# Mutating a minibinder against an immunity protein 45 domain

The target, an Immunity protein 45 domain-containing protein from Gammaproteobacteria: MEWKKLVELEDENLWRGTVFRFPATYPFEPVVDFMLFLDSASESGFSLVCTTGYKSGHHEGGLPLEARAKGKVQAISKTRLIENWTNWVYPETSVTEVQVSEGYTQEIGIIA

The starting binder, a 75-residue minibinder: MTLDELRREFSAFKERVLEAVDAGEVVHADDYSPELAARVRRTIRRLSRGARELPDPADRFAARRIYRRALAFLD

Computed backbone of the complex, before any changes:
């Protein structure tokens, strides 16, 4: 998996399966991953789920409608997520400390 | 009940839990004292109510997000 700083990511669209990695405190481990997934119960159609440690599988909340990327794409706006990190994701961590990846890589089944 | 009250309650219970974690008294939710466990559960119940009952839809949405955060403090 390749990790980049979220604030340095060039792409504006964040797709389902995107992973955010950042420092955290109890009840999470010192480093936590939240993954973006499709959730029809949320206003935007997207939610976050914890994928690391003891809290793996914990639903971390839906993103609001205003988080959606412009146009008819099924994505979240990176710019709006960065601007609203504190209110939408995890206020204890500065967005400048957040790393992002396109998703978890599976070695099995990946053939060139 | 207002969204600001719920935010303050969540912050206050977080501070209490983090103090216990820093003191080495808590590693998991099973380690909460009876008083702390009661406070965590009370705050979660109030957040759940706010997510359903606050008059402003934006406030209900915000309360639901905090509710999800607070659930991570249980088991």

The site is mostly loops. Binder V17, V21, V26, Y32 and F73 gather around target Y26, while the binder's helix 3 runs past target K55, H58 to P64, W88 and P91. Binder K14 and R69 form salt bridges with target E92.

All structures and outcomes here are computed, so real binding may differ. Each mutant is compared with its parent, the best design so far, and mutations always belong to the binder.

## Mutant 1

Which way does affinity move with F61W/R69I?

Prediction: Downward. Tryptophan extends the phenylalanine's contact with target P64 to E43, G62 and L63. Isoleucine lies against target Y90 and P91 but cannot keep the arginine's salt bridge to E92. That loss, with weakened anchoring of helix 3 to the target backbone, may outweigh the added surface.

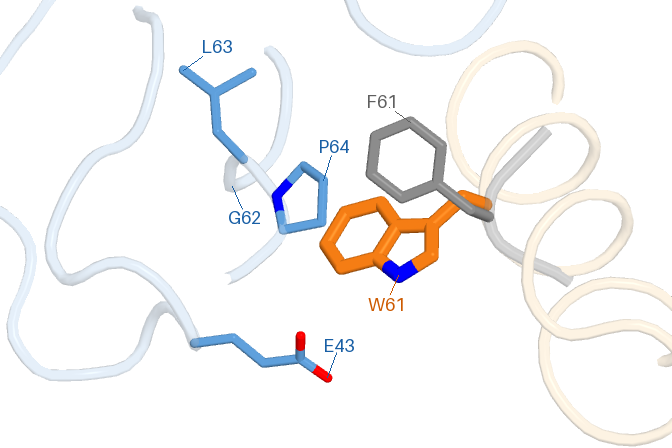
F61W beside target E43, G62, L63 and P64, with the old side chain gray, the new one orange and target residues blue. In every panel, a dashed line is a polar contact in that particular model; the text follows the consensus of the predictions, so the two can differ.

## Mutant 2

How does H28M/R68T rate as a change to binding?

Prediction: Beneficial, most likely. The loop histidine only grazes target Y26 and Y54, whereas methionine settles against Y54, a suitable partner for a flexible hydrophobic chain. Threonine trades the arginine's contacts with target H59 and G61 for E60. Either could be responsible, and both pass into the new parent.

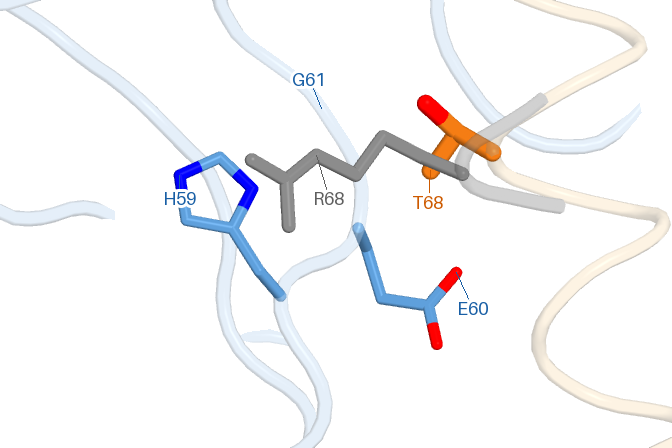
R68T beside target H59, E60 and G61.

## Mutant 3

Where does L18E/V21I stand relative to the parent?

Prediction: Far behind. In helix 1, isoleucine keeps the valine's contact with target Y26, but glutamate loses the leucine's. A charge plausibly suits the hydrophobic cluster around this ring poorly, though the larger isoleucine may also contribute.

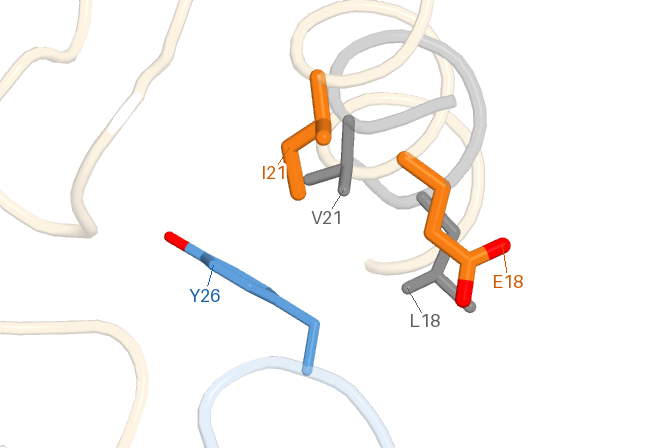
L18E and V21I near target Y26.

## Mutant 4

If the parent acquires A72I/F73Y, where does binding go?

Prediction: Sharply downward, most likely. Tyrosine meets target Y26 and P27 just as phenylalanine does. Isoleucine adds contacts with target P27, F28 and K55, but the binder's backbone hydrogen bond to target H58 disappears. A branched side chain may be too bulky where helix 3 approaches so closely.

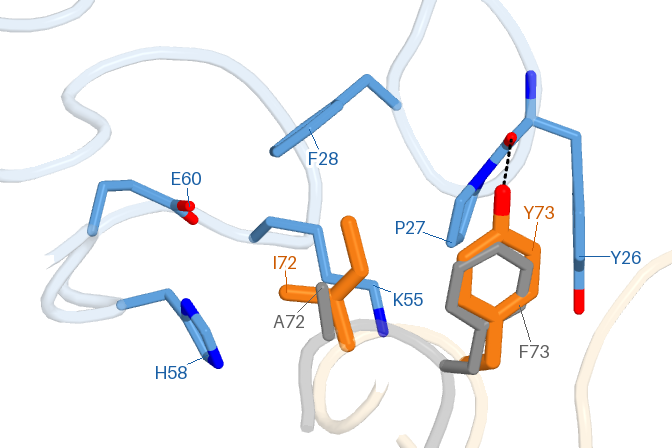
A72I and F73Y among target Y26, P27, F28, K55 and H58.

## Mutant 5

Is there a binding penalty from L71I/F73L?

Prediction: Yes, a large one. Binder position 71 gives up a faint contact with target H58, and leucine at 73 still reaches target Y26 and P27. Binder R69 loses its salt bridge to target E92, although helix 1 gains hydrogen bonds. Leucine may fit the target's rings less well than an aromatic residue does.

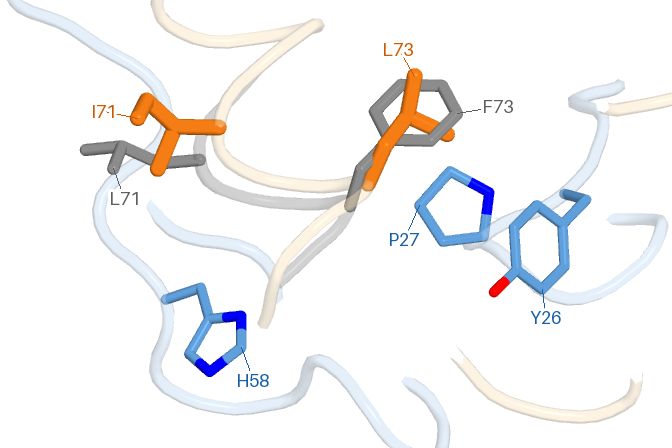
L71I and F73L near target Y26, P27 and H58.

## Mutant 6

Does R65L/L71D enhance affinity, reduce it or leave it alone?

Prediction: It reduces it. The arginine donates hydrogen bonds to the backbone of target E60, W88 and V89; leucine can only rest against N87, W88 and V89. Aspartate gains a hydrogen bond to target H58, but binder R69 lets go of target P91 and E92. The lost polar contacts probably outweigh the gain.

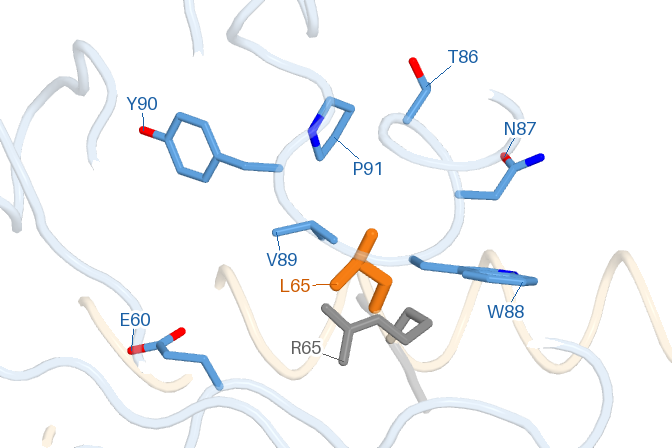
R65L beside target E60, N87, W88 and V89.

## Mutant 7

In which direction does K14R/T68R shift affinity?

Prediction: Upward. Arginine at 14 replaces the lysine's salt bridge to target E92 with close contact there and a hydrogen bond to T25. The restored R68 leaves target E60 for H59 and G61, and binder L74 gains a backbone hydrogen bond to target K55. The credit cannot be divided, and this becomes the parent, carrying K14R/H28M relative to the start.

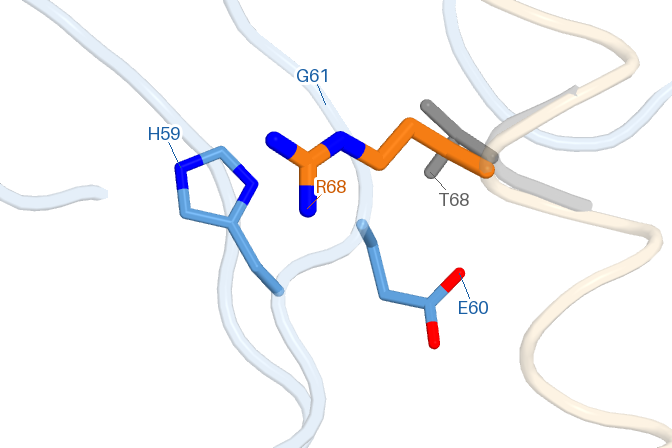
T68R beside target H59, E60 and G61.

## Mutant 8

How should R14A/A72S be rated for binding?

Prediction: Very harmful, most likely. The mutant cannot be placed reliably on the target, so its contacts are unknown. Alanine is too short to replace the arginine against target T25 and E92, and serine brings a hydroxyl to the close approach at target H58. Either could matter.

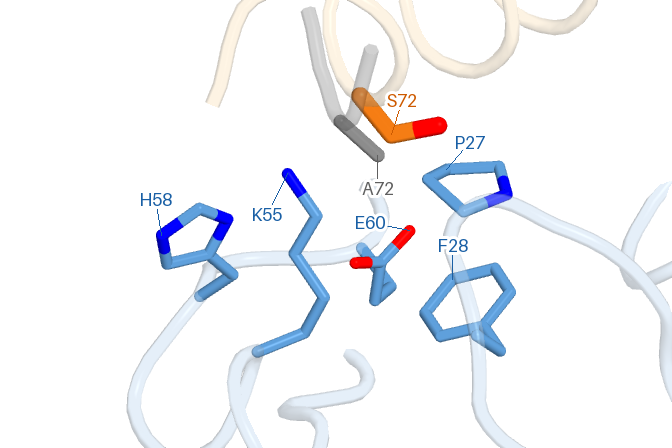
A72S near target P27, F28, K55 and H58.

## Mutant 9

How does R65P/L74V compare with the parent?

Prediction: Far behind it. Proline merely brushes target N87, giving up the arginine's hydrogen bonds to the backbone of target E60, G62 and W88. It may also distort helix 3. With valine at 74, the backbone hydrogen bond to target K55 goes too.

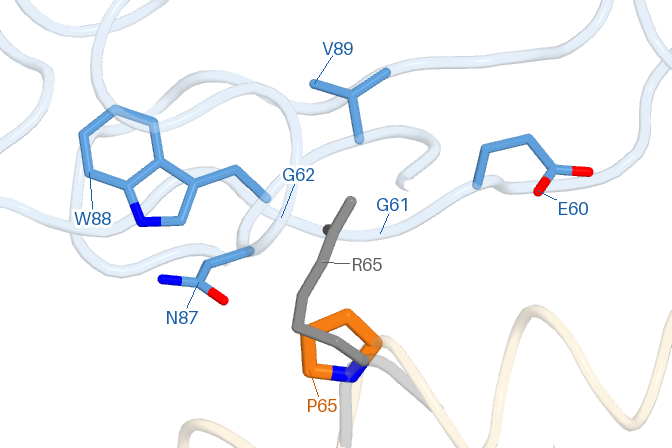
R65P near target E60, G62, N87 and W88.

## Mutant 10

Suppose the parent takes on R14F/F73Y: how does binding respond?

Prediction: Most likely it falls steeply. No trustworthy bound arrangement emerges, so contacts cannot explain the result. Chemically, phenylalanine lacks the arginine's hydrogen-bond donors and charge for target T25 and E92, while tyrosine adds a hydroxyl near target Y26 and P27.

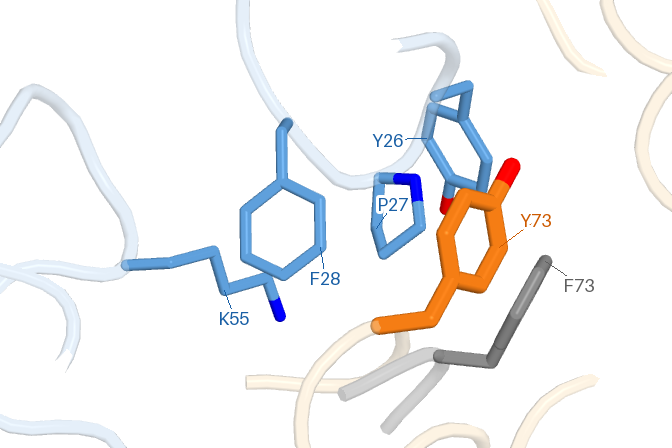
F73Y laid onto the parent's pose, near target Y26, P27, F28 and K55.

## Mutant 11

Does V27M/F73Y cost any binding?

Prediction: Essentially none, and there is no bonus either, so the parent stays. Loop position 27 only skims target Y26 with either residue, and tyrosine preserves the contacts with target Y26 and P27. Unless V27M masks a cost, F73Y is tolerated, casting suspicion on A72I and R14F in mutants 4 and 10.

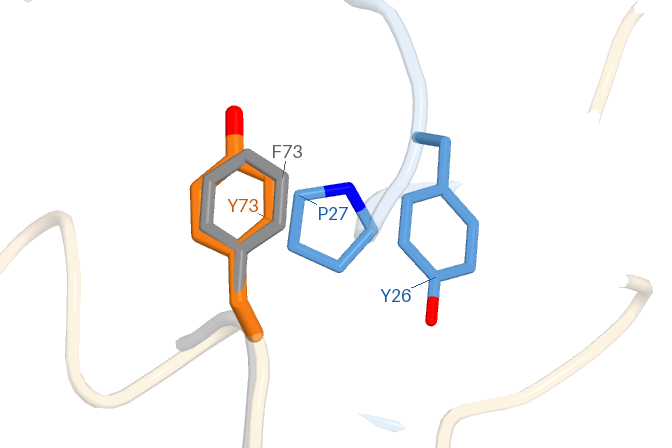
F73Y against target Y26 and P27.

## Mutant 12

Is L18F/D75K affinity-enhancing, affinity-reducing or neutral?

Prediction: Strongly affinity-reducing. Phenylalanine presses on target Y26, which leucine only grazes in this parent, but binder R14 loses its hydrogen bond to target T25. The ring may disturb its neighbors. The terminal lysine also brings a like charge near target K55, though that contact is faint.

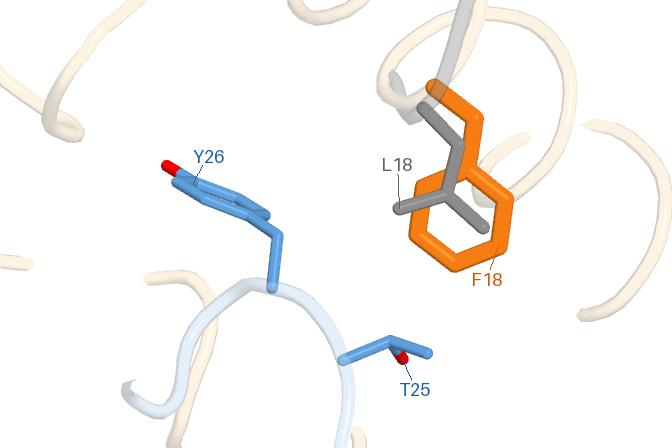
L18F beside target T25 and Y26.

## Mutant 13

Which way do R65K/D75F together move affinity?

Prediction: Upward. Lysine preserves the arginine's hydrogen bonds to the backbone of target E60, G62 and W88, and still lies against W88. Phenylalanine, like the aspartate, hardly reaches target K55. Binder L18 closes on target Y26, while binder L74 loses its bond to target K55. These small shifts do not clearly explain the gain. Both mutations join the parent.

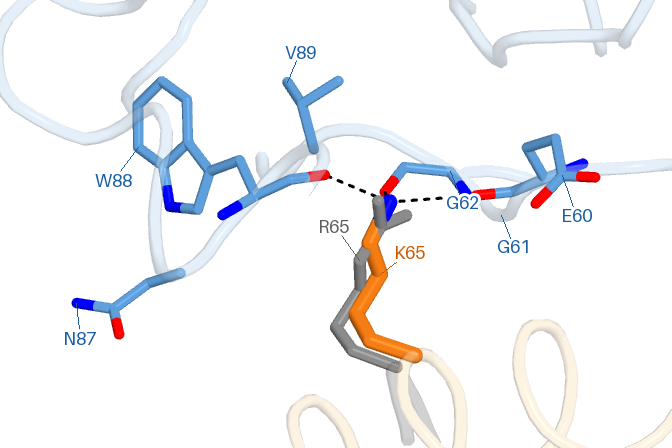
R65K among target E60, G62 and W88.

## Mutant 14

What rating does R14Y/V27T earn for binding?

Prediction: Very harmful, most likely. Tyrosine keeps the hydrogen bond to target T25 and the contact with E92, but not the salt bridge the arginine makes in this parent. Threonine stays as peripheral as valine, and binder L18 slips off target Y26. Together with the alanine and phenylalanine mutants, this suggests that position 14 needs positive charge.

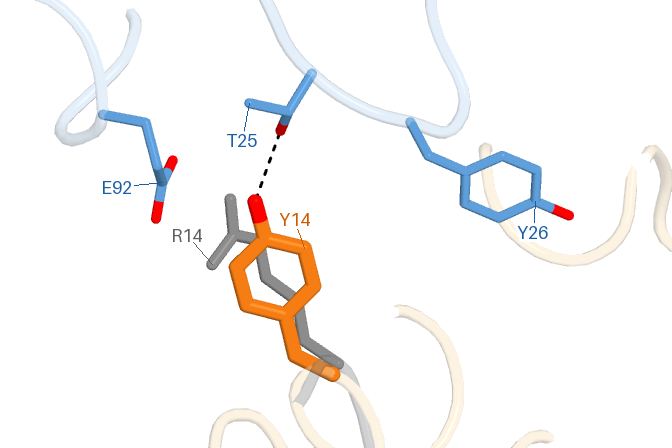
R14Y beside target T25, Y26 and E92.

## Mutant 15

Where does V17F/F61R place against the parent?

Prediction: Far behind. Position 17 still contacts target Y26. Arginine at 61 keeps target P64 and gains a salt bridge to E43, but loses W88. Binder K65 also abandons target G62 and W88 for V89. The new charge pair apparently cannot offset this rearrangement, or possible crowding by binder F17.

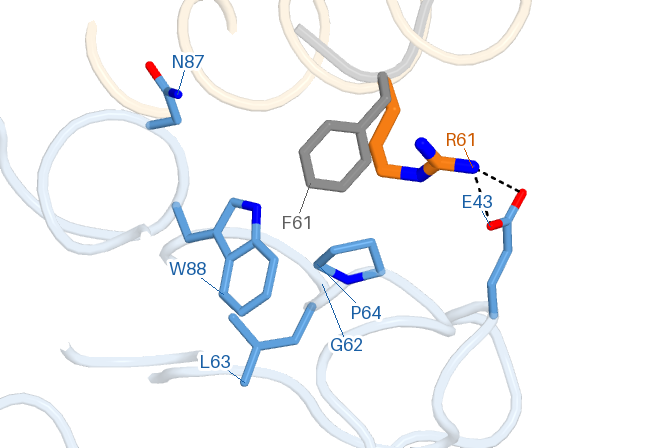
F61R near target E43, P64 and W88.

## Mutant 16

If R68A/A72E enters the parent, what happens to binding?

Prediction: It drops sharply, most likely. Alanine forfeits the arginine's contacts with target H59, E60 and G61. Glutamate gains a salt bridge to target K55 and a hydrogen bond to H58, but the backbone bond to H58 goes, and its charge sits near target E60. Repulsion, crowding and lost surface may all contribute.

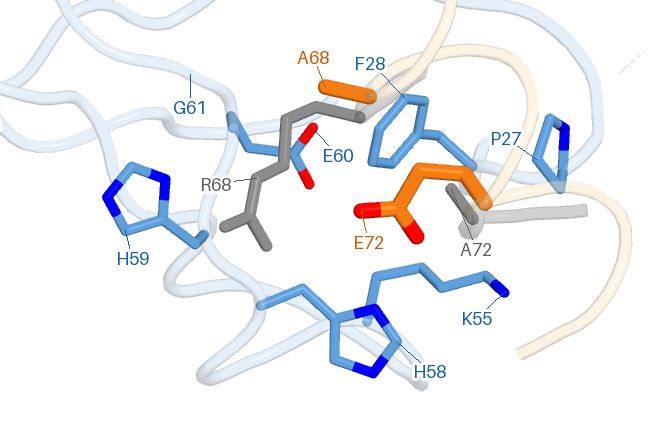
R68A and A72E near target F28, K55, H58, H59, E60 and G61.

## What this target wants

The best design is mutant 13, which carries K14R/H28M/R65K/D75F and is predicted, with a confidently modelled interface, to bind far better than the start.

Its sequence: MTLDELRREFSAFRERVLEAVDAGEVVMADDYSPELAARVRRTIRRLSRGARELPDPADRFAARKIYRRALAFLF

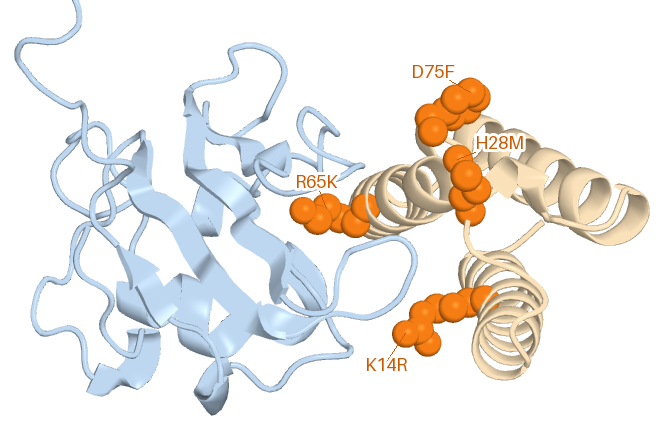
The final complex, with the target pale blue, the binder pale orange and side chains that differ from the start as orange spheres.

Because the mutations come in pairs, preferences at single positions are inferences. The predictions favor surrounding target Y26 with binder V17, L18, V21, Y32 and an aromatic residue at 73. They also favor positive charges at binder 14 and 69 facing target E92, with R14 reaching target T25 as well.

Along helix 3, they favor phenylalanine at 61 against target P64 and W88, lysine or arginine at 65 to bond with the target backbone, and R68 along target H59 to G61, although threonine is tolerated there. Alanine at 72 appears to let the binder's backbone reach target K55 and H58.

The predictions discourage anything larger at binder 72, uncharged residues at 14 or 65, and charge or extra bulk at 17, 18 and 21. New contacts seldom pay when they displace existing hydrogen bonds or salt bridges.